Side-chain changes in a minibinder against an HTH MarR-type domain-containing protein

The binder covers a surface of an HTH MarR-type domain-containing protein made up of helical segments, neighbouring strands and the loops beside them. Small and nonpolar residues offer places to pack, and several arginines make much of the site positively charged. The binder is a helical protein of 88 residues. All structures and binding effects here are computational predictions that experiments would have to confirm.

Target sequence: MKPLPPPTQLSATDYELLADFRYALRRFAAFSENAAAGLDLMPQQHQALLAIKGTRKSTPGRRGLYVGEIAERLLIRPHTAAELVGRLARLDLVSREGDPEDGRRVEVVLTAKAERMLEDLSASHLEELRAMRPLLTRLLTRIGDDPSQD

Starting binder: PSPVEKGLEQVVAIAKQYGIDKNTLYNIYAYYRDAKADGEDPGGDEDDEGLSPTERAYKMILRIMDEADFDKNITPDEMEKELDALFQ

Computed backbone of the complex, before any changes:
Amino acid sequence: MKPLPPPTQLSATDYELLADFRYALRRFAAFSENAAAGLDLMPQQHQALLAIKGTRKSTPGRRGLYVGEIAERLLIRPHTAAELVGRLARLDLVSREGDPEDGRRVEVVLTAKAERMLEDLSASHLEELRAMRPLLTRLLTRIGDDPSQD
Amino acid sequence: PSPVEKGLEQVVAIAKQYGIDKNTLYNIYAYYRDAKADGEDPGGDEDDEGLSPTERAYKMILRIMDEADFDKNITPDEMEKELDALFQ
Repeated sequence: MKPLPPPTQLSATDYELLADFRYALRRFAAFSENAAAGLDLMPQQHQALLAIKGTRKSTPGRRGLYVGEIAERLLIRPHTAAELVGRLARLDLVSREGDPEDGRRVEVVLTAKAERMLEDLSASHLEELRAMRPLLTRLLTRIGDDPSQD
Repeated sequence: PSPVEKGLEQVVAIAKQYGIDKNTLYNIYAYYRDAKADGEDPGGDEDDEGLSPTERAYKMILRIMDEADFDKNITPDEMEKELDALFQ
């Protein structure tokens, strides 16, 4: 039977790392929310469109995500995803299509309108990520430096 | 009336009572079909404690769909047509 690990002792620089990570997340989220608002998209709507576009599909014929997969990717309940997809459909940002591989299932697929909105948003989001690269590199380096390793 | 026709009237009545529009109700049906295709129980048995009235409505809709075998007895195209008619 393996013994319990010793308690972790935290330093001031560990708290600085955690705070800087929180700042990085908040900075990117604030940027992203402002950019989406410029196109009249709510943050969760933008996140859903990006999930549908950017999630690797398990089968080659799929063009979109199922409602349950959207829920999983966004970390929301299935009924919340159902409501969100309904709002996206009313905005002509998604369509619901039969899955060509399995007729029992319905895919949520981006419209051409949504594809164009994502192109506009994604270019600026990649620029912001590049601007954040010094901060992100420092965070990743600091995470790798475990002072308890000797 | 068949079990699916009765179930359809029930889920539409619940949706209207709780302000669930036809697109959202259709997406609940789509979720239900996908879960059934995976052999899952989309309604679940979880305790209703802490659920809002709307969350309870969603659970009730899923239970009705499961009890009436919506995955076998109404196709996605038929469901869309029926919801268009019933939400006029």

Helix 2 of the binder supplies most of the starting contacts, with support from helices 3 and 4. Each round alters the parent, meaning the best design so far, and is compared with it.

Round 1 evaluates E55H, which is predicted to bind more weakly than the parent. In helix 3, E55 forms a salt bridge with target R77 and rests against target H79. The variant cannot be placed reliably, but a shorter, mostly neutral histidine would probably give up the charge pairing. E55 stays.

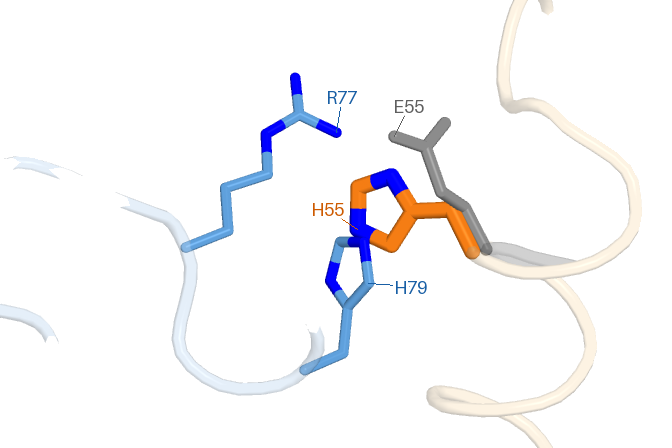
E55H is overlaid on the parent's pose, with the old side chain gray, the new one orange and target R77 and H79 blue. Each close-up shows one of several predicted models, with close polar atoms joined by dashes; the text follows the consensus of the predictions, so the two can differ.

In round 2, N23D is expected to strengthen the complex. N23, in helix 2, lies against target G86 and hydrogen-bonds to target R96. Aspartate makes both a salt bridge and a backbone hydrogen bond with R96, and binder R33 gains a hydrogen bond to the backbone of target G103. Adding negative charge beside an arginine without adding bulk likely explains the gain. N23D is carried forward.

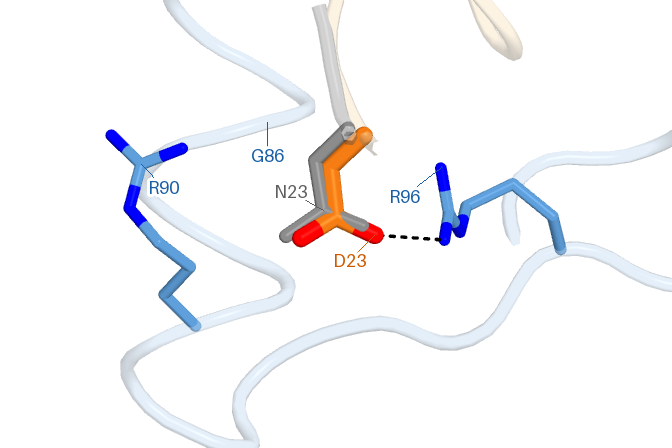
N23D is shown with target G86, R90 and R96.

Predicted binding with A30W worsens sharply in round 3. The methyl group of A30, in helix 2, sits against target V106, whereas the tryptophan variant has no dependable binding pose. The large ring probably cannot fit between the helix and the target strand, and the change is dropped.

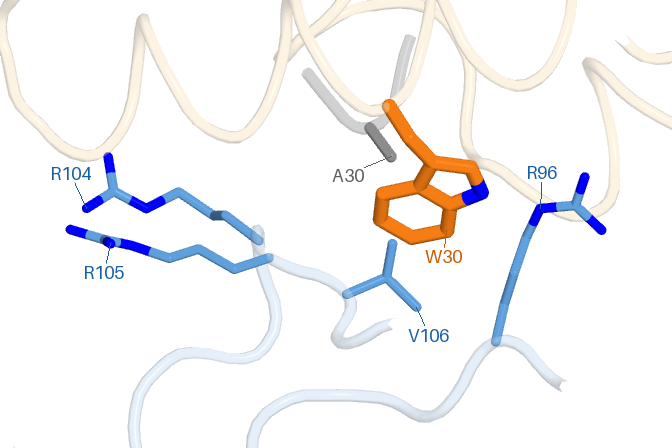
A30W is shown with target R96, R104, R105 and V106.

In round 4, A30I yields a binder modelled to grip the target about as firmly as the parent. Isoleucine keeps alanine's contact with target V106, while the bond from binder R33 to target G103 is lost. The position seems to accept moderate aliphatic bulk without profiting from it, so A30 remains.

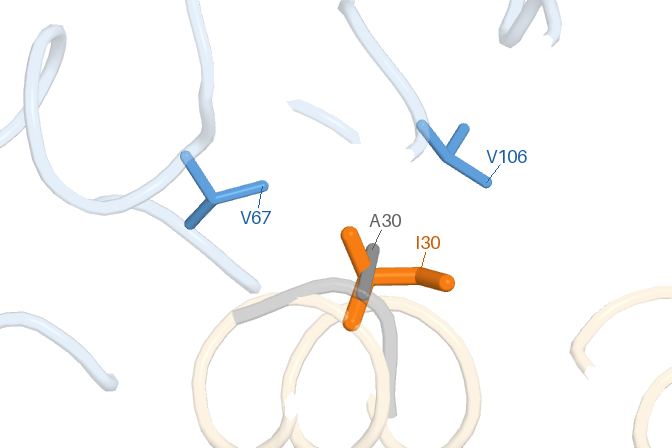
A30I is shown with target V67 and V106.

The prediction for D38R with M60Q, in round 5, is improved binding. D38, in helix 2, forms a salt bridge with target R105; the arginine instead lies against R105, bringing like charges close. Position 60, in helix 3, has no steady target contact before or after, and binder R33 loses its bond to target G103. These contacts do not readily explain the gain, and neither change can be credited alone. Both enter the parent.

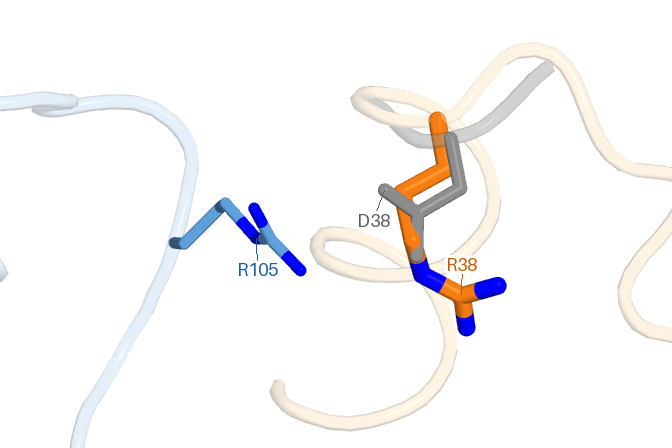
D38R is shown with target R105.

Round 6 evaluates D34S, which is predicted to bind far more weakly. D34, in helix 2, presses against target Y66 and forms a salt bridge with target R105. The variant's placement is uncertain, but serine is plausibly too short to engage either residue well, and it has no charge. D34 is retained.

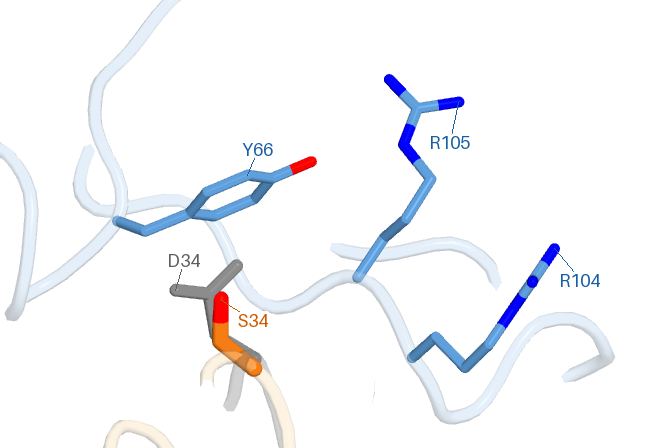
D34S is shown with target Y66, R104 and R105.

In round 7, Y58N is expected to weaken the complex. From helix 3, Y58 lies against target H79 and E83 and hydrogen-bonds to E83. Asparagine keeps only the H79 contact, suggesting that the tyrosine's reach is needed to span both residues. The parent stands.

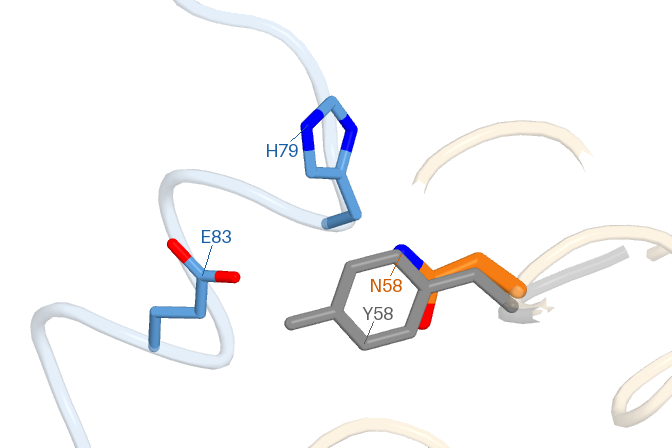
Y58N is shown with target H79 and E83.

Computed binding with R38V worsens in round 8. Valine removes the close approach of like charges but only grazes target R105, and binder Y26 loses a contact it has in the parent with target V106. Packing by the long arginine side chain may therefore outweigh its electrostatic cost. R38 is kept.

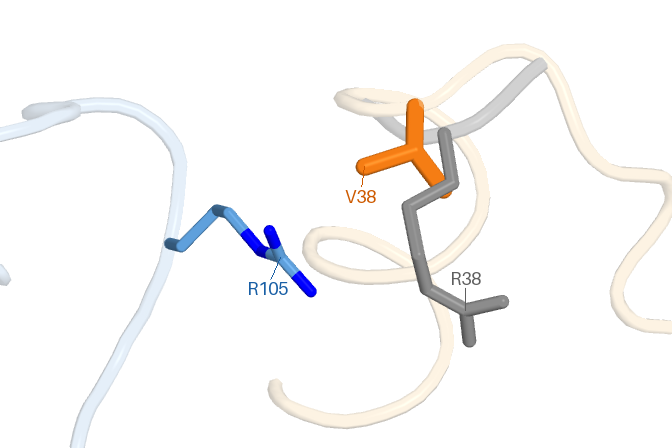
R38V is shown with target R105.

In round 9, T54I gives a binder predicted to hold the target about as firmly as the parent. Threonine and isoleucine alike only brush target E83 from helix 3, which fits a peripheral role. The contact of binder Y26 with target V106 disappears again, here without evident cost. The change is not adopted.

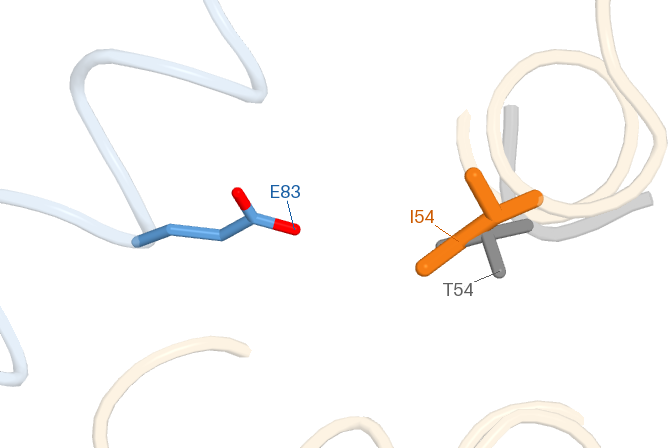
T54I is shown with target E83.

The prediction for N27R, in round 10, is severely impaired binding. N27, in helix 2, nestles against target A82 and V85 and hydrogen-bonds to both the A82 backbone and target R96. No reliable pose emerges with arginine, which is probably too long for this space and would bring positive charge near R96. N27 stays.

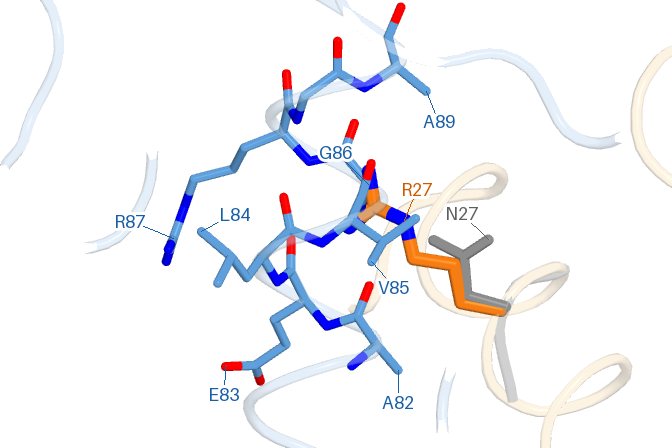
N27R is overlaid on the parent's pose beside the target segment from A82 to A89.

Round 11 evaluates T24H, which is predicted to bind about as strongly as the parent. Histidine preserves the threonine's packing from helix 2 against target A82 and E83, and adds hydrogen bonds to the backbone of target H79 and E83. Binder Y58, however, loses its packing and hydrogen bond with E83 while picking up target P78. The gains and losses appear to cancel, and T24 remains.

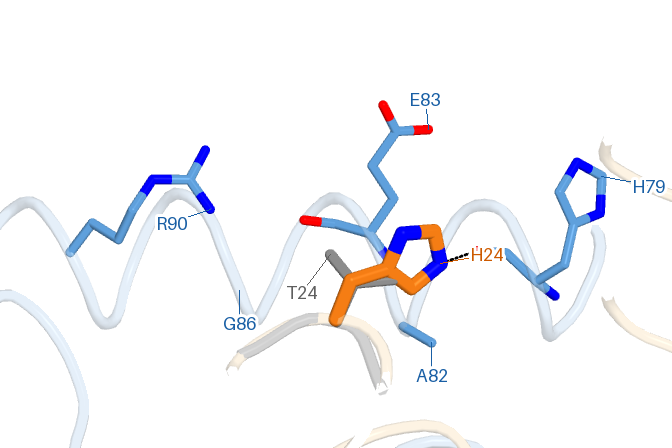
T24H is shown with target H79, A82, E83, G86 and R90.

In round 12, Y58Q is expected to weaken the complex greatly. The parent's tyrosine engages target H79 and E83, but the glutamine variant is too uncertainly placed to assign contacts. Together with Y58N, this suggests that a polar amide cannot replace the broad ring and its hydroxyl. The change is discarded.

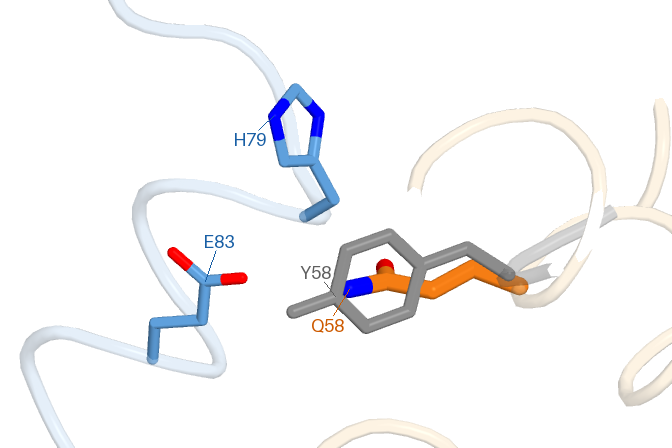
Y58Q is shown with target H79 and E83.

Modelled binding with Y26D and N27D together worsens sharply in round 13. In the parent's helix 2, Y26 covers target R96 and V106, while N27 links the backbone of target A82 to R96. The variant has no trustworthy pose. Loss of the aromatic surface, the amide's hydrogen-bond donor or both could be responsible, even with a target arginine nearby to favor acids. Neither change is kept.

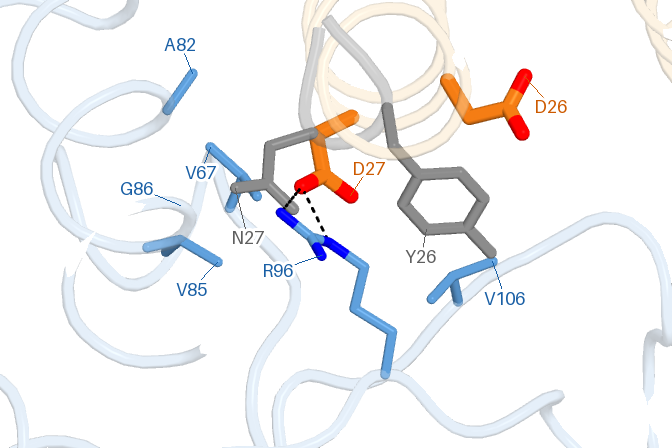
Y26D and N27D are shown with target V67, A82, V85, G86, R96 and V106.

In round 14, D34E with A35R yields a binder expected to grip about as firmly as the parent. Glutamate keeps the contact with target Y66, trades the salt bridge with target R105 for packing, and hydrogen-bonds to the backbone of target G68. Neighbouring position 35 makes no lasting contact in either form. Binder R33 regains its bond to target G103, and the charge of binder R38 no longer sits close to R105. These shifts may offset the lost salt bridge, and the parent is unchanged.

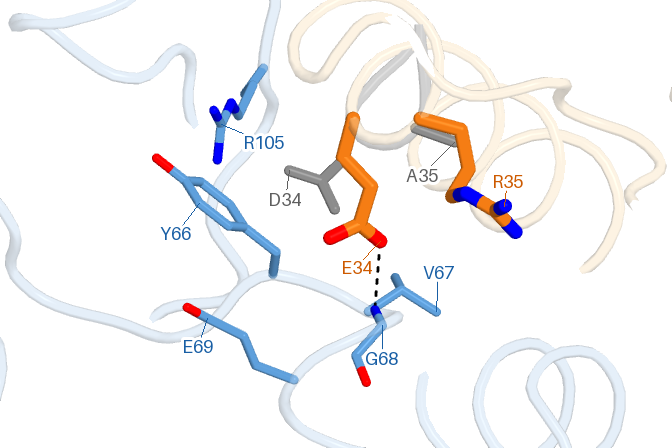
D34E and A35R are shown with target Y66, V67, G68, E69 and R105.

The prediction for D23S with P76K, in round 15, is greatly impaired binding. In the parent, D23 pairs with target R96, and P76 in helix 4 rests on target V106. The variant cannot be positioned with confidence. Serine removes a favorable charge and lysine adds a positive one near an arginine-rich surface, so either could contribute. Both are dropped.

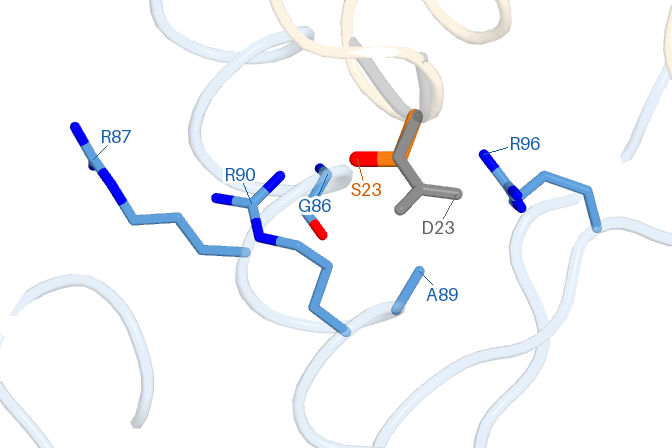
D23S is overlaid on the parent's pose with target G86, R87, A89, R90 and R96.

Round 16 evaluates D23Y, which is predicted to bind far more weakly. Tyrosine lies against target G86 and R90 but gives up the aspartate's salt bridge and backbone hydrogen bond with target R96. Binder N27 also loses its bond to R96. The new packing apparently cannot replace this polar network, and D23 is retained.

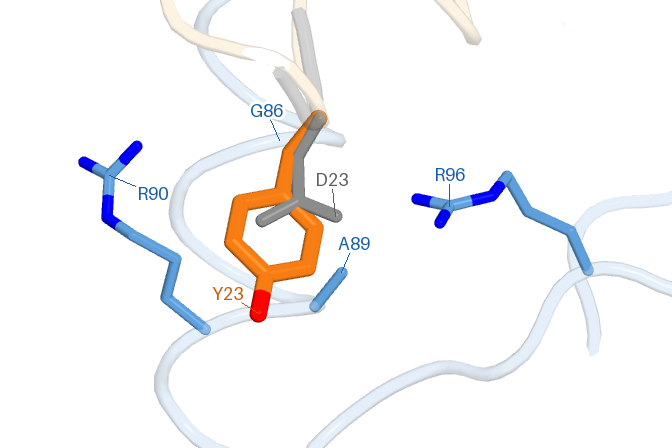
D23Y is shown with target G86, A89, R90 and R96.

In round 17, R33N is expected to strengthen the complex greatly. At this helix 2 position, both residues lie against target R104 and hydrogen-bond to its backbone, so the contacts alone do not explain the gain. A plausible reason is that asparagine keeps them while removing a positive charge beside target R104 and R105. R33N is carried forward.

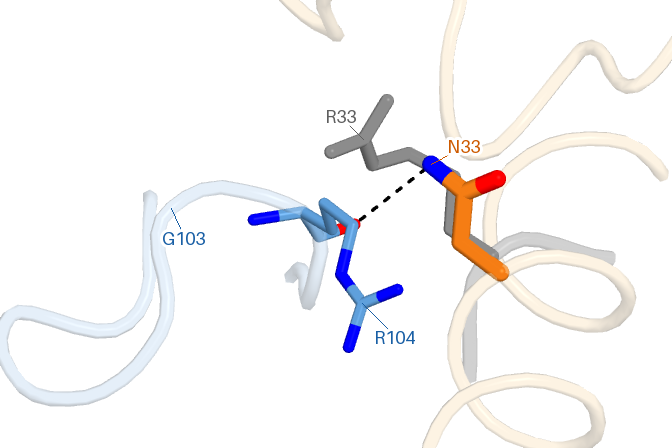
R33N is shown with target G103 and R104.

The best design overall combines N23D, R33N, D38R and M60Q. It is predicted to bind far better than the starting binder, and its interface is modelled with confidence.

Final binder: PSPVEKGLEQVVAIAKQYGIDKDTLYNIYAYYNDAKARGEDPGGDEDDEGLSPTERAYKQILRIMDEADFDKNITPDEMEKELDALFQ

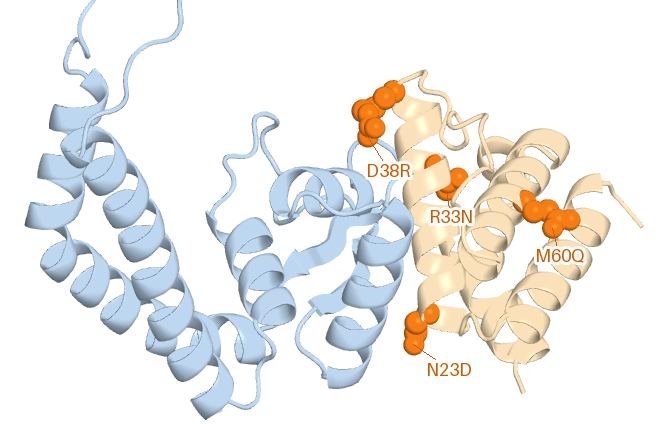
The whole final complex is shown with the target pale blue, the binder pale orange and the side chains that differ from the start as orange spheres.

The predictions favor a binder that meets this target's arginines with well-placed acids. In the final design, binder D23 pairs with target R90 and R96, D21 with R90, D34 with R105, E55 with R77 and D71 with R104. Helix 2 carries most of the interface and does best with aspartate at 23 and neutral asparagine at 27 and 33. It also suits alanine or isoleucine at 30 and an acid at 34, where glutamate is tolerated alongside A35R. Tyrosine is preferred at 58, against target H79 and E83. Binder Y26 and P76 cover target V106, although neither is tested alone. Arginine outperforms valine at 38, but its advantage over aspartate cannot be separated from M60Q.

The predictions disfavor bulky replacements such as tyrosine at 23, arginine at 27 and tryptophan at 30, along with serine at 34, histidine at 55 and amides at 58. They also disfavor aspartates at 26 and 27 together, which suggests that negative charge helps on this basic surface only where it preserves the local fit and hydrogen bonding.